# Nanobody variants against an Entamoeba tRNA-intron lyase

Target, the Entamoeba tRNA-intron lyase (possibly one domain of it): MSDGDEFITIHNPIYIYQKYGIGKSLFKQKGIDKDEPISIITKIEYVYLNELNEINKEDYRTIVLNEKEKMKYQLYCELKKKGLFIKDGFKYGCDFVVYKNHPQYCHSSYGVILMNIHQSLINNELIGLCRLLHNVKKHLLLCNYDNSFITMKEINWVSMENK

Starting nanobody (VHH): EVQLVESGGGVVQPGGSLRLSCAASGFTSTLNDMYWYRQAAGIERELIASIDDDGDALYVDSVKGRFTISRDNSENTMYLQMNSLRAEDTGLYYCARDYPNYDSPDPLAIYWGQGTLVTVSS

Folding the sequences together gives this model.
């Protein structure tokens, strides 16, 4: 767990994972443990589920989003409106990882960066990220949020290797 | 410009088999997932199988062991072999594919075929 991140536990995670793709899944590694009591989710995932009345009373938390987190949440909601599945993207250097189907049933996905909250990204960093994502069958999607509109630009890796 | 066309649907008795095909055109890359969905009357369209560009397949539990998805990248075609068909398999079967051309106006869109009807009835 990073010191700067806040994670939230919820009970009875099987339904939430099957319906929304939210939470960690241990199902494919060891099979499903029917008595698994909790799942660990992000603040953004919690706020989303809570607005849908999917959080049990025993799991209620007071959550405050800062301005960057509010912008991430706005993007999260726009992507959910498209019927997409969203995982945290931290381990890939992204804000989100987005799937067009339930993550259990697809391989390709998008590493998504909300440029509004990353003021110092430079071209060399984006090129390196695009290469890393390509190696794991992920595309890079750069998003900008402007006055309730989100614009998206896919950055495609074209092999430029010095061989 | 991009197009997906399904074929091979029909009427079959329970326990029977069908093979569906999906021909894709207008796409510039094969680094993608392709999908089969089905829709029974009055029910939302559901994913049933997926396959990546390497041929690795994933199935929902209700079809696992009975259906086989495959693809031929040289012919830009995907298949669904359906065995041991049941009445609940009746529905409209759609081919779908993510990631269009590099110039796509919506990189998150899924592209759909028109569907091919499968009816399992005695």
């Amino acid at each position: 767990m990073s010191d700067g991140d806040e994670f939230i536990t919820i009970h009875n995670p099987i339904y939430i994972y099957q319906k929304y793709g939210i939470g960690k899944s241990l199902f494919k590694q060891k099979g499903i443990d029917k008595d698994e009591p909790i799942s660990i989710i992000t603040k953004i995932e919690y706020v989303y589920l809570n607005e849908l009345n999917e959080i049990n009373k025993e799991d209620y938390r007071t959550i405050v989003l800062n301005e960057k987190e509010k912008m991430k949440y706005q993007l999260y909601c726009e992507l959910k409106k498209k019927g997409l599945f969203i995982k945290d993207g931290f381990k890939y250097g992204c804000d989100f990882v987005v799937y067009k189907n339930h993550p259990q049933y697809c391989h390709s996905s998008y590493g998504v960066i909300l440029m509004n909250i990353h003021q110092s990204l430079i071209n060399n960093e984006l090129i390196g990220l695009c290469r890393l994502l390509h190696n794991v069958k992920k595309h890079l999607l750069l998003c900008n949020y402007d006055n309730s509109f989100i614009t998206m630009k896919e950055i495609n890796w074209v092999s430029m290797e010095n061989k | 410009e991009v197009q997906l066309v399904e074929s091979g649907g029909g009427v079959v008795q329970p326990g029977g088999s069908l093979r569906l095909s999906c021909a894709a055109s207008g796409f510039t890359s094969t680094l993608n997932d392709m999908y089969w969905y089905r829709q029974a009357a009055g029910i939302e369209r559901e994913l049933i199988a997926s396959i990546d560009d390497d041929g690795d397949a994933l199935y929902v539990d209700s079809v696992k062991g009975r259906f086989t998805i495959s693809r031929d990248n040289s012919e830009n075609t995907m298949y669904l072999q359906m065995n041991s068909l049941r009445a609940e398999d009746t529905g409209l079967y759609y081919c779908a594919r993510d990631y269009p051309n590099y110039d796509s106006p919506d990189p998150l869109a899924i592209y759909w075929g028109q569907g091919t009807l499968v009816t399992v009835s005695s």

The site centres on the target segment from Lys100 to Tyr110. Nearby lie Lys137, His139 and a hydrophobic patch formed by Leu84, Tyr110, Leu141 and Met152. The nanobody's CDR3 loop covers this patch and target Lys100, while CDR1, CDR2 and part of the framework meet the stretch from target Asn101 to Ser108. CDR2 also reaches target Lys137. Residues are numbered sequentially along each chain, not by an antibody scheme.

All structures and binding effects described here are computed predictions, not measurements. Each mutant is compared with the parent sequence, meaning the best design up to that point.

## 1. Asp98Gly and Pro107Trp

Together, Asp98Gly and Pro107Trp in CDR3 are predicted to impair binding severely, and neither is kept. In the parent sequence, Asp98 rests against target Lys100, while Pro107 contacts target Leu141 and hydrogen-bonds through its backbone to Lys100 and Tyr110. The mutant cannot be placed reliably on the target. Adding a glycine and removing a proline could both loosen the loop, but their effects cannot be separated here.

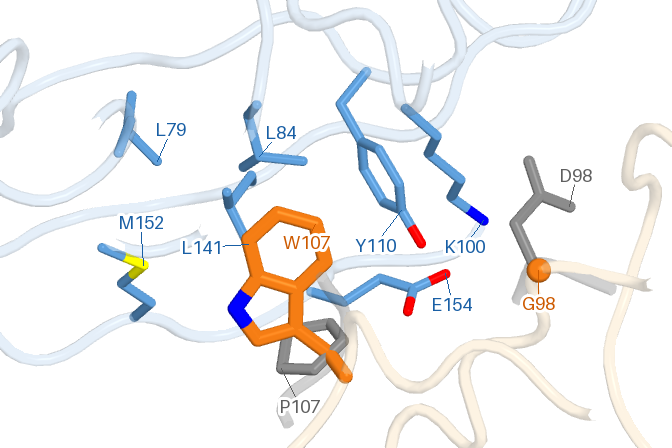
Pro107Trp and Asp98Gly, with old side chains in gray, new ones in orange, and target residues including Lys100, Tyr110 and Leu141 in blue. These views use one predicted model apiece and draw its polar contacts as dashes; the text counts only contacts that most of the models share.

## 2. Pro107Arg

With Pro107Arg alone, predicted affinity is far lower, so proline stays. No dependable binding mode emerges to show what becomes of the contacts with target Lys100, Tyr110 and Leu141. Proline probably suits this position because its compact, nonpolar ring fits against Leu141 while holding the backbone in shape for hydrogen bonding. A long, charged arginine offers neither property.

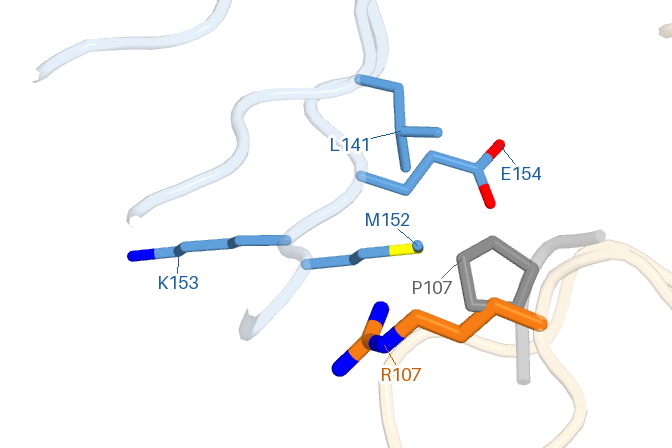
Pro107Arg beside target Leu141, Met152, Lys153 and Glu154.

## 3. Asp53Trp and Pro107Tyr

Combining Asp53Trp in CDR2 with Pro107Tyr is predicted to destabilize the complex, and the pair is dropped. Tryptophan cannot form the salt bridge that Asp53 makes with target Lys137, and tyrosine puts a bulky ring where proline meets target Leu141. Either could contribute, although the mutant's placement is too uncertain to tell.

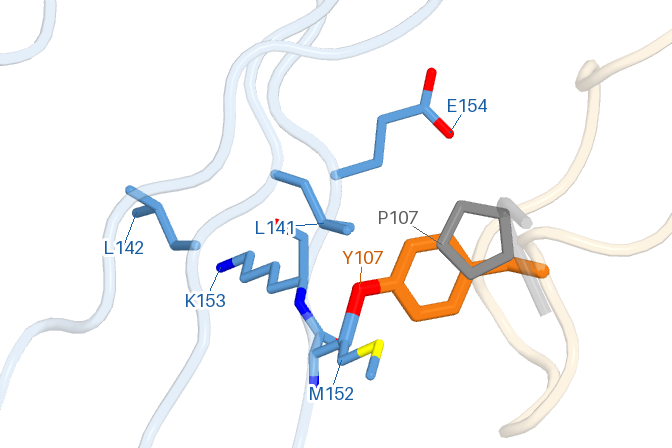
Pro107Tyr with target residues including Leu141, Met152 and Glu154.

## 4. Leu31Asn

Leu31Asn in CDR1 leaves predicted affinity essentially unchanged, and the parent sequence is retained. Leucine only grazes target His134 and His139, and asparagine does the same. With so little contact, trading a hydrophobic side chain for a neutral polar one appears to make little difference.

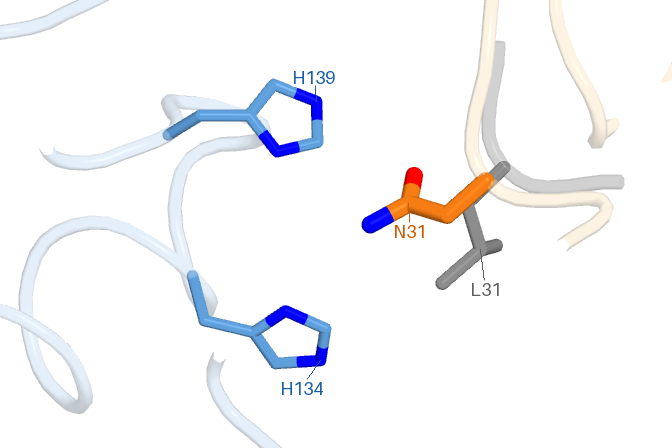
Leu31Asn near target His134 and His139.

## 5. Leu58Thr and Ala109Tyr

The modelled interface deteriorates sharply with Leu58Thr in CDR2 and Ala109Tyr in CDR3, so both are discarded. Leu58 lies across target Tyr105, Cys106 and His107, and the backbone of Ala109 hydrogen-bonds to target Lys100. The mutant has no well-defined bound position. A shorter threonine may cover the target loop poorly, or tyrosine may crowd the backbone away from Lys100.

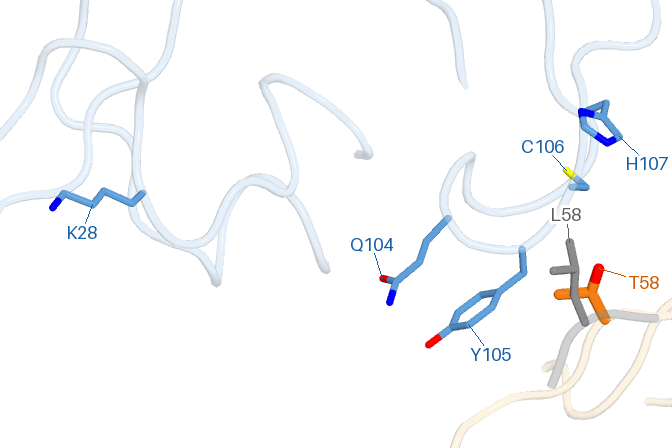
Leu58Thr with target residues including Tyr105, Cys106 and His107.

## 6. Asp98Tyr

On its own, Asp98Tyr gives a much lower predicted affinity and is not kept. The parent's aspartate sits against target Lys100, where a small, negative side chain complements the lysine. Tyrosine removes that charge and adds bulk, a plausible cause of the loss, though the model settles on no reliable arrangement of the complex.

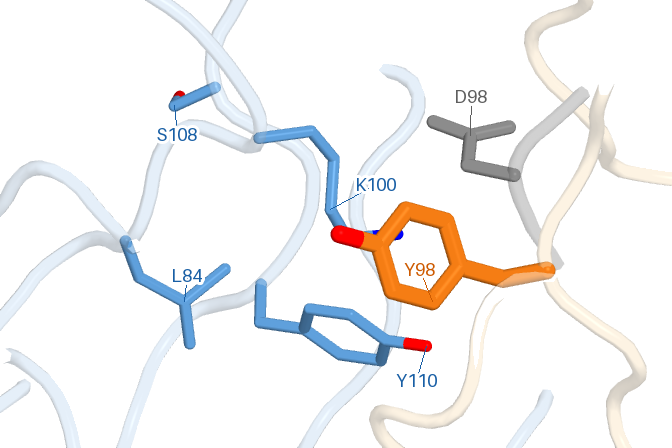
Asp98Tyr among target Leu84, Lys100, Ser108 and Tyr110.

## 7. Tyr99Leu and Leu108Glu

The CDR3 pair Tyr99Leu and Leu108Glu is predicted to destabilize the complex greatly and is set aside. Tyr99 leans on target His139, while Leu108 nestles among target Leu84, Lys100, Tyr110, Leu141 and Met152. Burying a carboxylate in that largely nonpolar patch should be costly. However, the mutant's contacts cannot be assigned with confidence, and losing the Tyr99 ring may also matter.

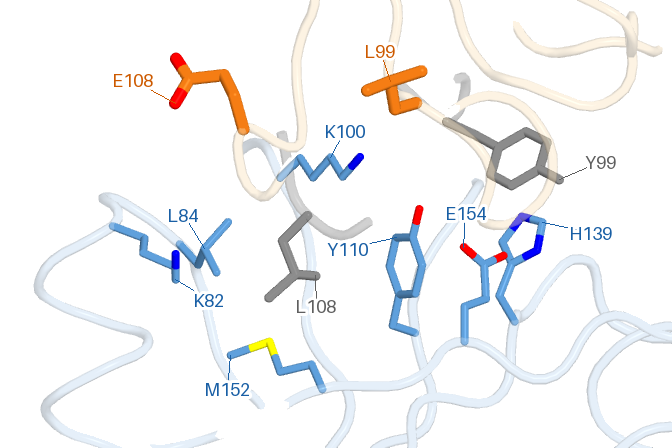
Leu108Glu and Tyr99Leu laid onto the parent's pose, with target residues including Leu84, Tyr110, His139 and Met152.

## 8. Ile110Thr

Ile110Thr in CDR3 is predicted to improve binding, and this mutant becomes the parent sequence. Isoleucine simply rests against target Lys100, whereas threonine forms a hydrogen bond with it. Threonine keeps the branched shape but adds a hydroxyl, which probably makes it a better neighbour for the lysine.

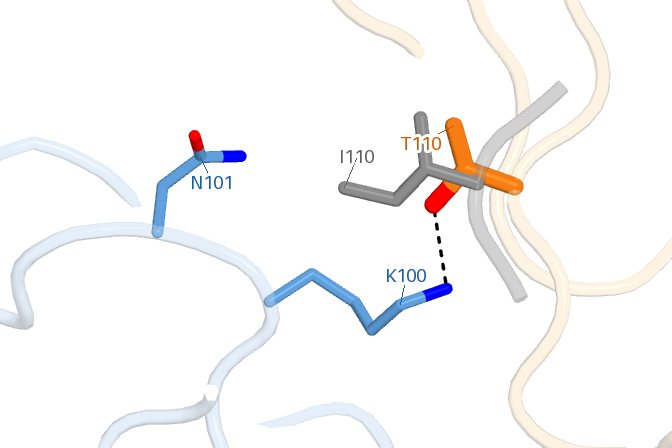
Ile110Thr next to target Lys100 and Asn101.

## 9. Ser50Gly and Leu108Trp

Predicted affinity is far lower when Ser50Gly in CDR2 accompanies Leu108Trp, and neither is carried forward. Ser50 hydrogen-bonds to the backbone of target Tyr105 and touches Cys106. In the current parent, Leu108 contacts target Lys82 and the hydrophobic patch, with its backbone bonded to Lys100. Glycine lacks the serine hydroxyl and tryptophan may be too large for the patch, but without a trustworthy model of the complex both explanations are tentative.

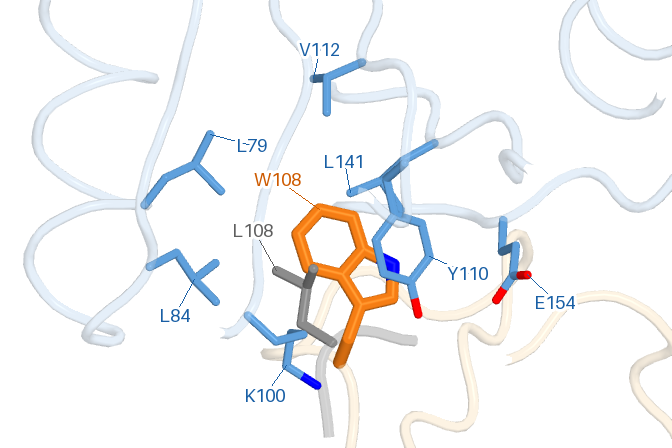
Leu108Trp laid onto the parent's pose, with target residues including Leu84, Lys100, Tyr110 and Leu141.

## 10. Asp56Ser and Ala109Gln

Asp56Ser in CDR2 with Ala109Gln is predicted to impair binding, so the parent sequence stands. Position 56 still only brushes target His107, and position 109 keeps its backbone hydrogen bond to target Lys100. Elsewhere, binder Asp33 gains contact with target His107 and binder Asp52 forms a salt bridge to Lys137, while binder Ser50 and Leu108 lose touch with target Cys106 and Leu84, respectively. These mixed shifts do not clearly explain the decline.

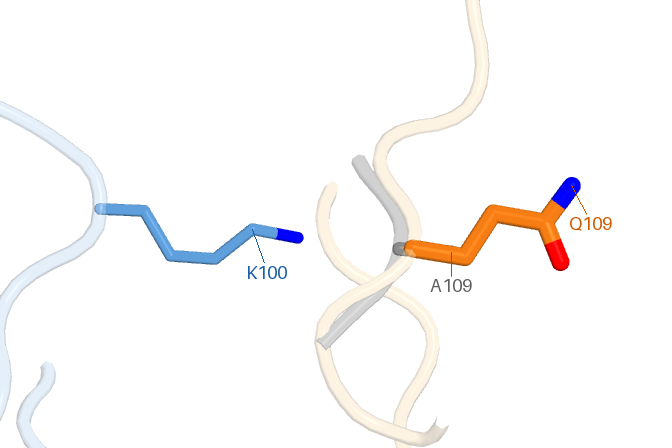
Ala109Gln beside target Lys100.

## 11. Leu58Met and Asp98Tyr

With Leu58Met and Asp98Tyr, the modelled interface deteriorates severely, and the pair is rejected. Methionine preserves leucine's contacts with target Tyr105, Cys106 and His107. Tyr98 still touches target Lys100, but lacks the salt bridge to it and the hydrogen bond to target Ser109 that Asp98 makes in this parent. Binder Ala109 also loses its backbone bond to Lys100. Since Asp98Tyr is damaging alone in mutant 6, it is the likelier cause.

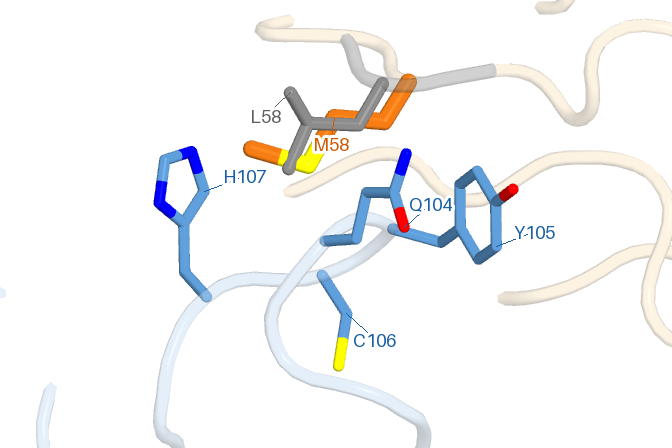
Leu58Met against target Gln104, Tyr105, Cys106 and His107.

## 12. Tyr35Phe and Ser50Tyr

Tyr35Phe in CDR1 and Ser50Tyr together lower predicted affinity and are not adopted. Phe35 sits against target Asn101, which Tyr35 only skims. Tyr50 contacts target Cys106 and His107 but gives up serine's hydrogen bond to the Tyr105 backbone. Binder Asp52 and Leu58 lose contact with His107, and Asp98 loses its salt bridge to target Lys100. The new packing seems too little to repay the interactions it displaces.

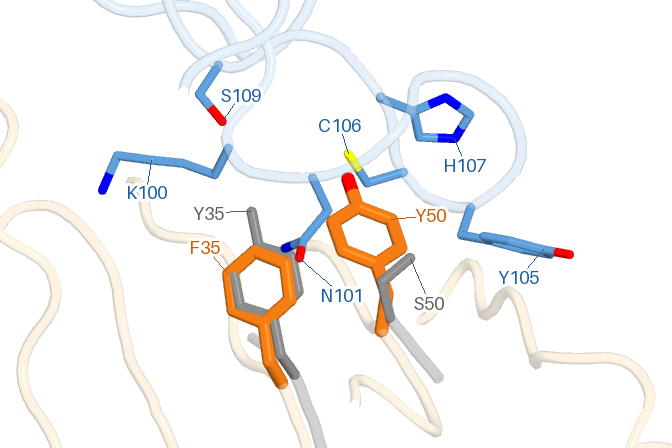
Ser50Tyr and Tyr35Phe with target residues including Asn101, Tyr105, Cys106 and His107.

## 13. Tyr35Gln and Asp98Ser

Pairing Tyr35Gln with Asp98Ser is predicted to impair binding heavily, leaving the parent sequence in place. Tyr35 lies loosely beside target Lys100, Asn101, Cys106 and Ser109, and Asp98 bonds to Lys100 and Ser109. The mutant finds no convincing placement. Serine is small, so the result hints that position 98 needs charge as well as modest size, although removing the ring at 35 could also be responsible.

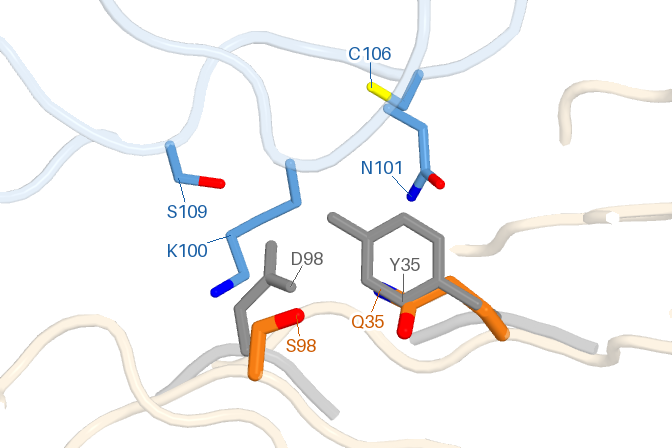
Asp98Ser and Tyr35Gln near target Lys100, Asn101, Cys106 and Ser109.

## 14. Ser50Arg

Ser50Arg is predicted to destabilize the complex strongly, and serine is retained. Ser50 fits close to target Cys106 and bonds to the Tyr105 backbone, whereas the arginine mutant cannot be positioned with confidence. As with tyrosine in mutant 12, there is probably too little room for a large side chain.

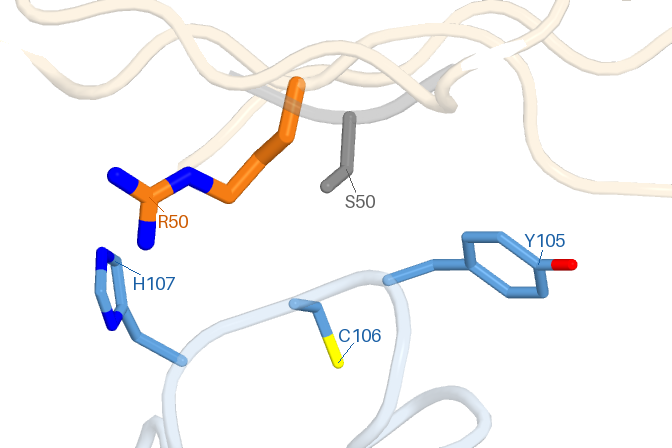
Ser50Arg beside target Tyr105, Cys106 and His107.

## 15. Asp52Arg and Tyr99Arg

The modelled interface improves with Asp52Arg in CDR2 and Tyr99Arg in CDR3, and both join the parent sequence. Arg52 keeps the contact with target His107 and extends to Lys137. Tyr99 in the parent touches target His139 and hydrogen-bonds to Glu154. Arg99 forms a salt bridge with Glu154, hydrogen-bonds to His139 and reaches target Tyr110.

Binder Asp56 also gains a hydrogen bond to His107, while Asp54 and Asp98 lose their salt bridges to target Lys137 and Lys100, respectively. Charge pairing with Glu154 is a plausible source of the net gain, but neither mutation is tested alone.

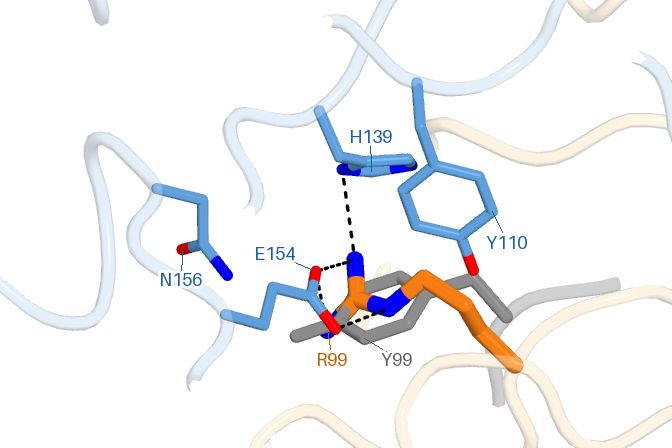
Tyr99Arg among target Tyr110, His139, Glu154 and Asn156.

## 16. Leu31Asp and Asp33Asn

Leu31Asp and Asp33Asn in CDR1 give a higher predicted affinity and are carried forward together. In this parent, Leu31 lies against target His134, Lys137 and His139, with a backbone hydrogen bond to His139. Asp31 sheds that packing but still hydrogen-bonds to His139. Asp33 by now makes only glancing contact with target His107 and Ser109, whereas Asn33 hydrogen-bonds to the His107 backbone and to Ser109.

Binder Asp53 also regains its salt bridge to Lys137, and Pro107 meets target Met152. Asparagine can donate hydrogen bonds as well as accept them, and an acid at 31 may suit the nearby lysine, so either mutation could help.

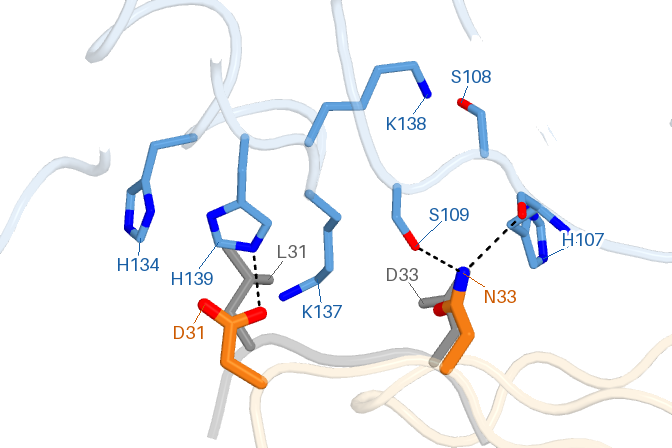
Leu31Asp and Asp33Asn with target residues including His107, Ser109, Lys137 and His139.

## 17. Asn33Asp and Asp53Ser

The reversion Asn33Asp, combined with Asp53Ser, is predicted to impair binding and is not kept. Asp33 loses the hydrogen bonds to target His107 and Ser109, and Ser53 scarcely reaches target Lys137, ending that salt bridge. Binder Asp31 also loses its bond to target His139. New contacts from binder Asp56 to His107 and from Arg99 to target Asn156 apparently do not compensate. The result supports Asn33 and Asp53 as a pair without separating their roles.

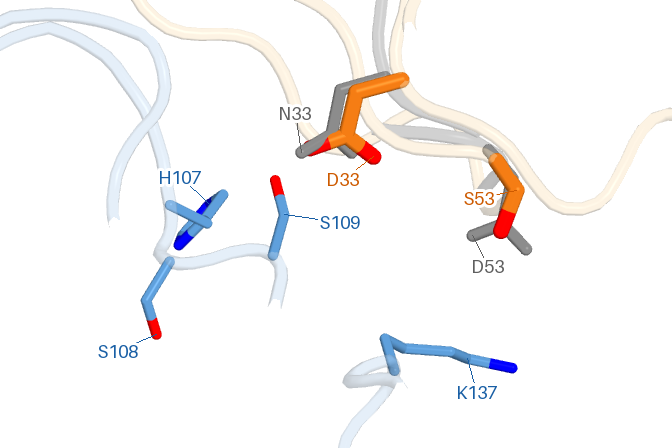
Asn33Asp and Asp53Ser near target His107, Ser108, Ser109 and Lys137.

## The final design

The best design is mutant 16, which carries Leu31Asp, Asp33Asn, Asp52Arg, Tyr99Arg and Ile110Thr. Its predicted affinity is far higher than that of the starting nanobody, and its interface is modelled with confidence.

Final sequence: EVQLVESGGGVVQPGGSLRLSCAASGFTSTDNNMYWYRQAAGIERELIASIRDDGDALYVDSVKGRFTISRDNSENTMYLQMNSLRAEDTGLYYCARDRPNYDSPDPLATYWGQGTLVTVSS

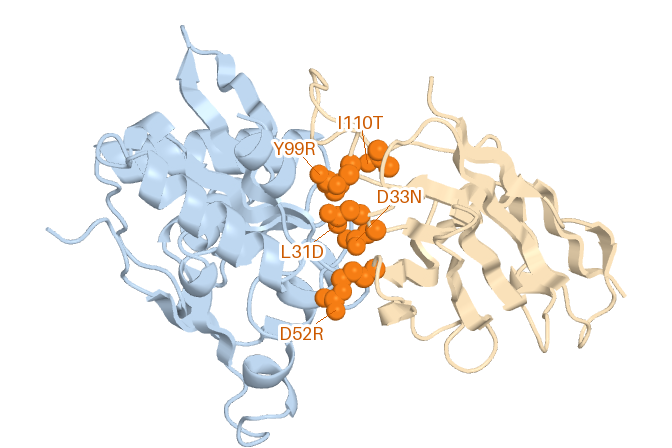
The whole final complex, with the target in pale blue, the nanobody in pale orange and the side chains that differ from the start as orange spheres.

## What this target wants from a binder

The predictions favor a CDR3 that places compact, nonpolar Pro107 and Leu108 on the target's hydrophobic patch and surrounds target Lys100 with polar partners: Asp98, Thr110 and the backbone of residues 108 and 109. Along target Tyr105 to His107, they favor a small hydroxyl at binder position 50 and an aliphatic side chain at 58, supported by framework Tyr37, Leu47 and Val60 around target Asn101 and Tyr105.

With evidence only from paired mutations, they also favor Arg99 facing target His139 and Glu154, Arg52 along target His107, an amide at 33, and acids at 31 and 53 near target His139 and Lys137.

The clearest things to avoid are arginine at binder positions 50 or 107 and tyrosine at 98, each predicted to impair binding severely on its own. Paired mutants further argue against aromatic rings at 107, small uncharged residues at 98, a charged or oversized residue at 108, and larger side chains at 109.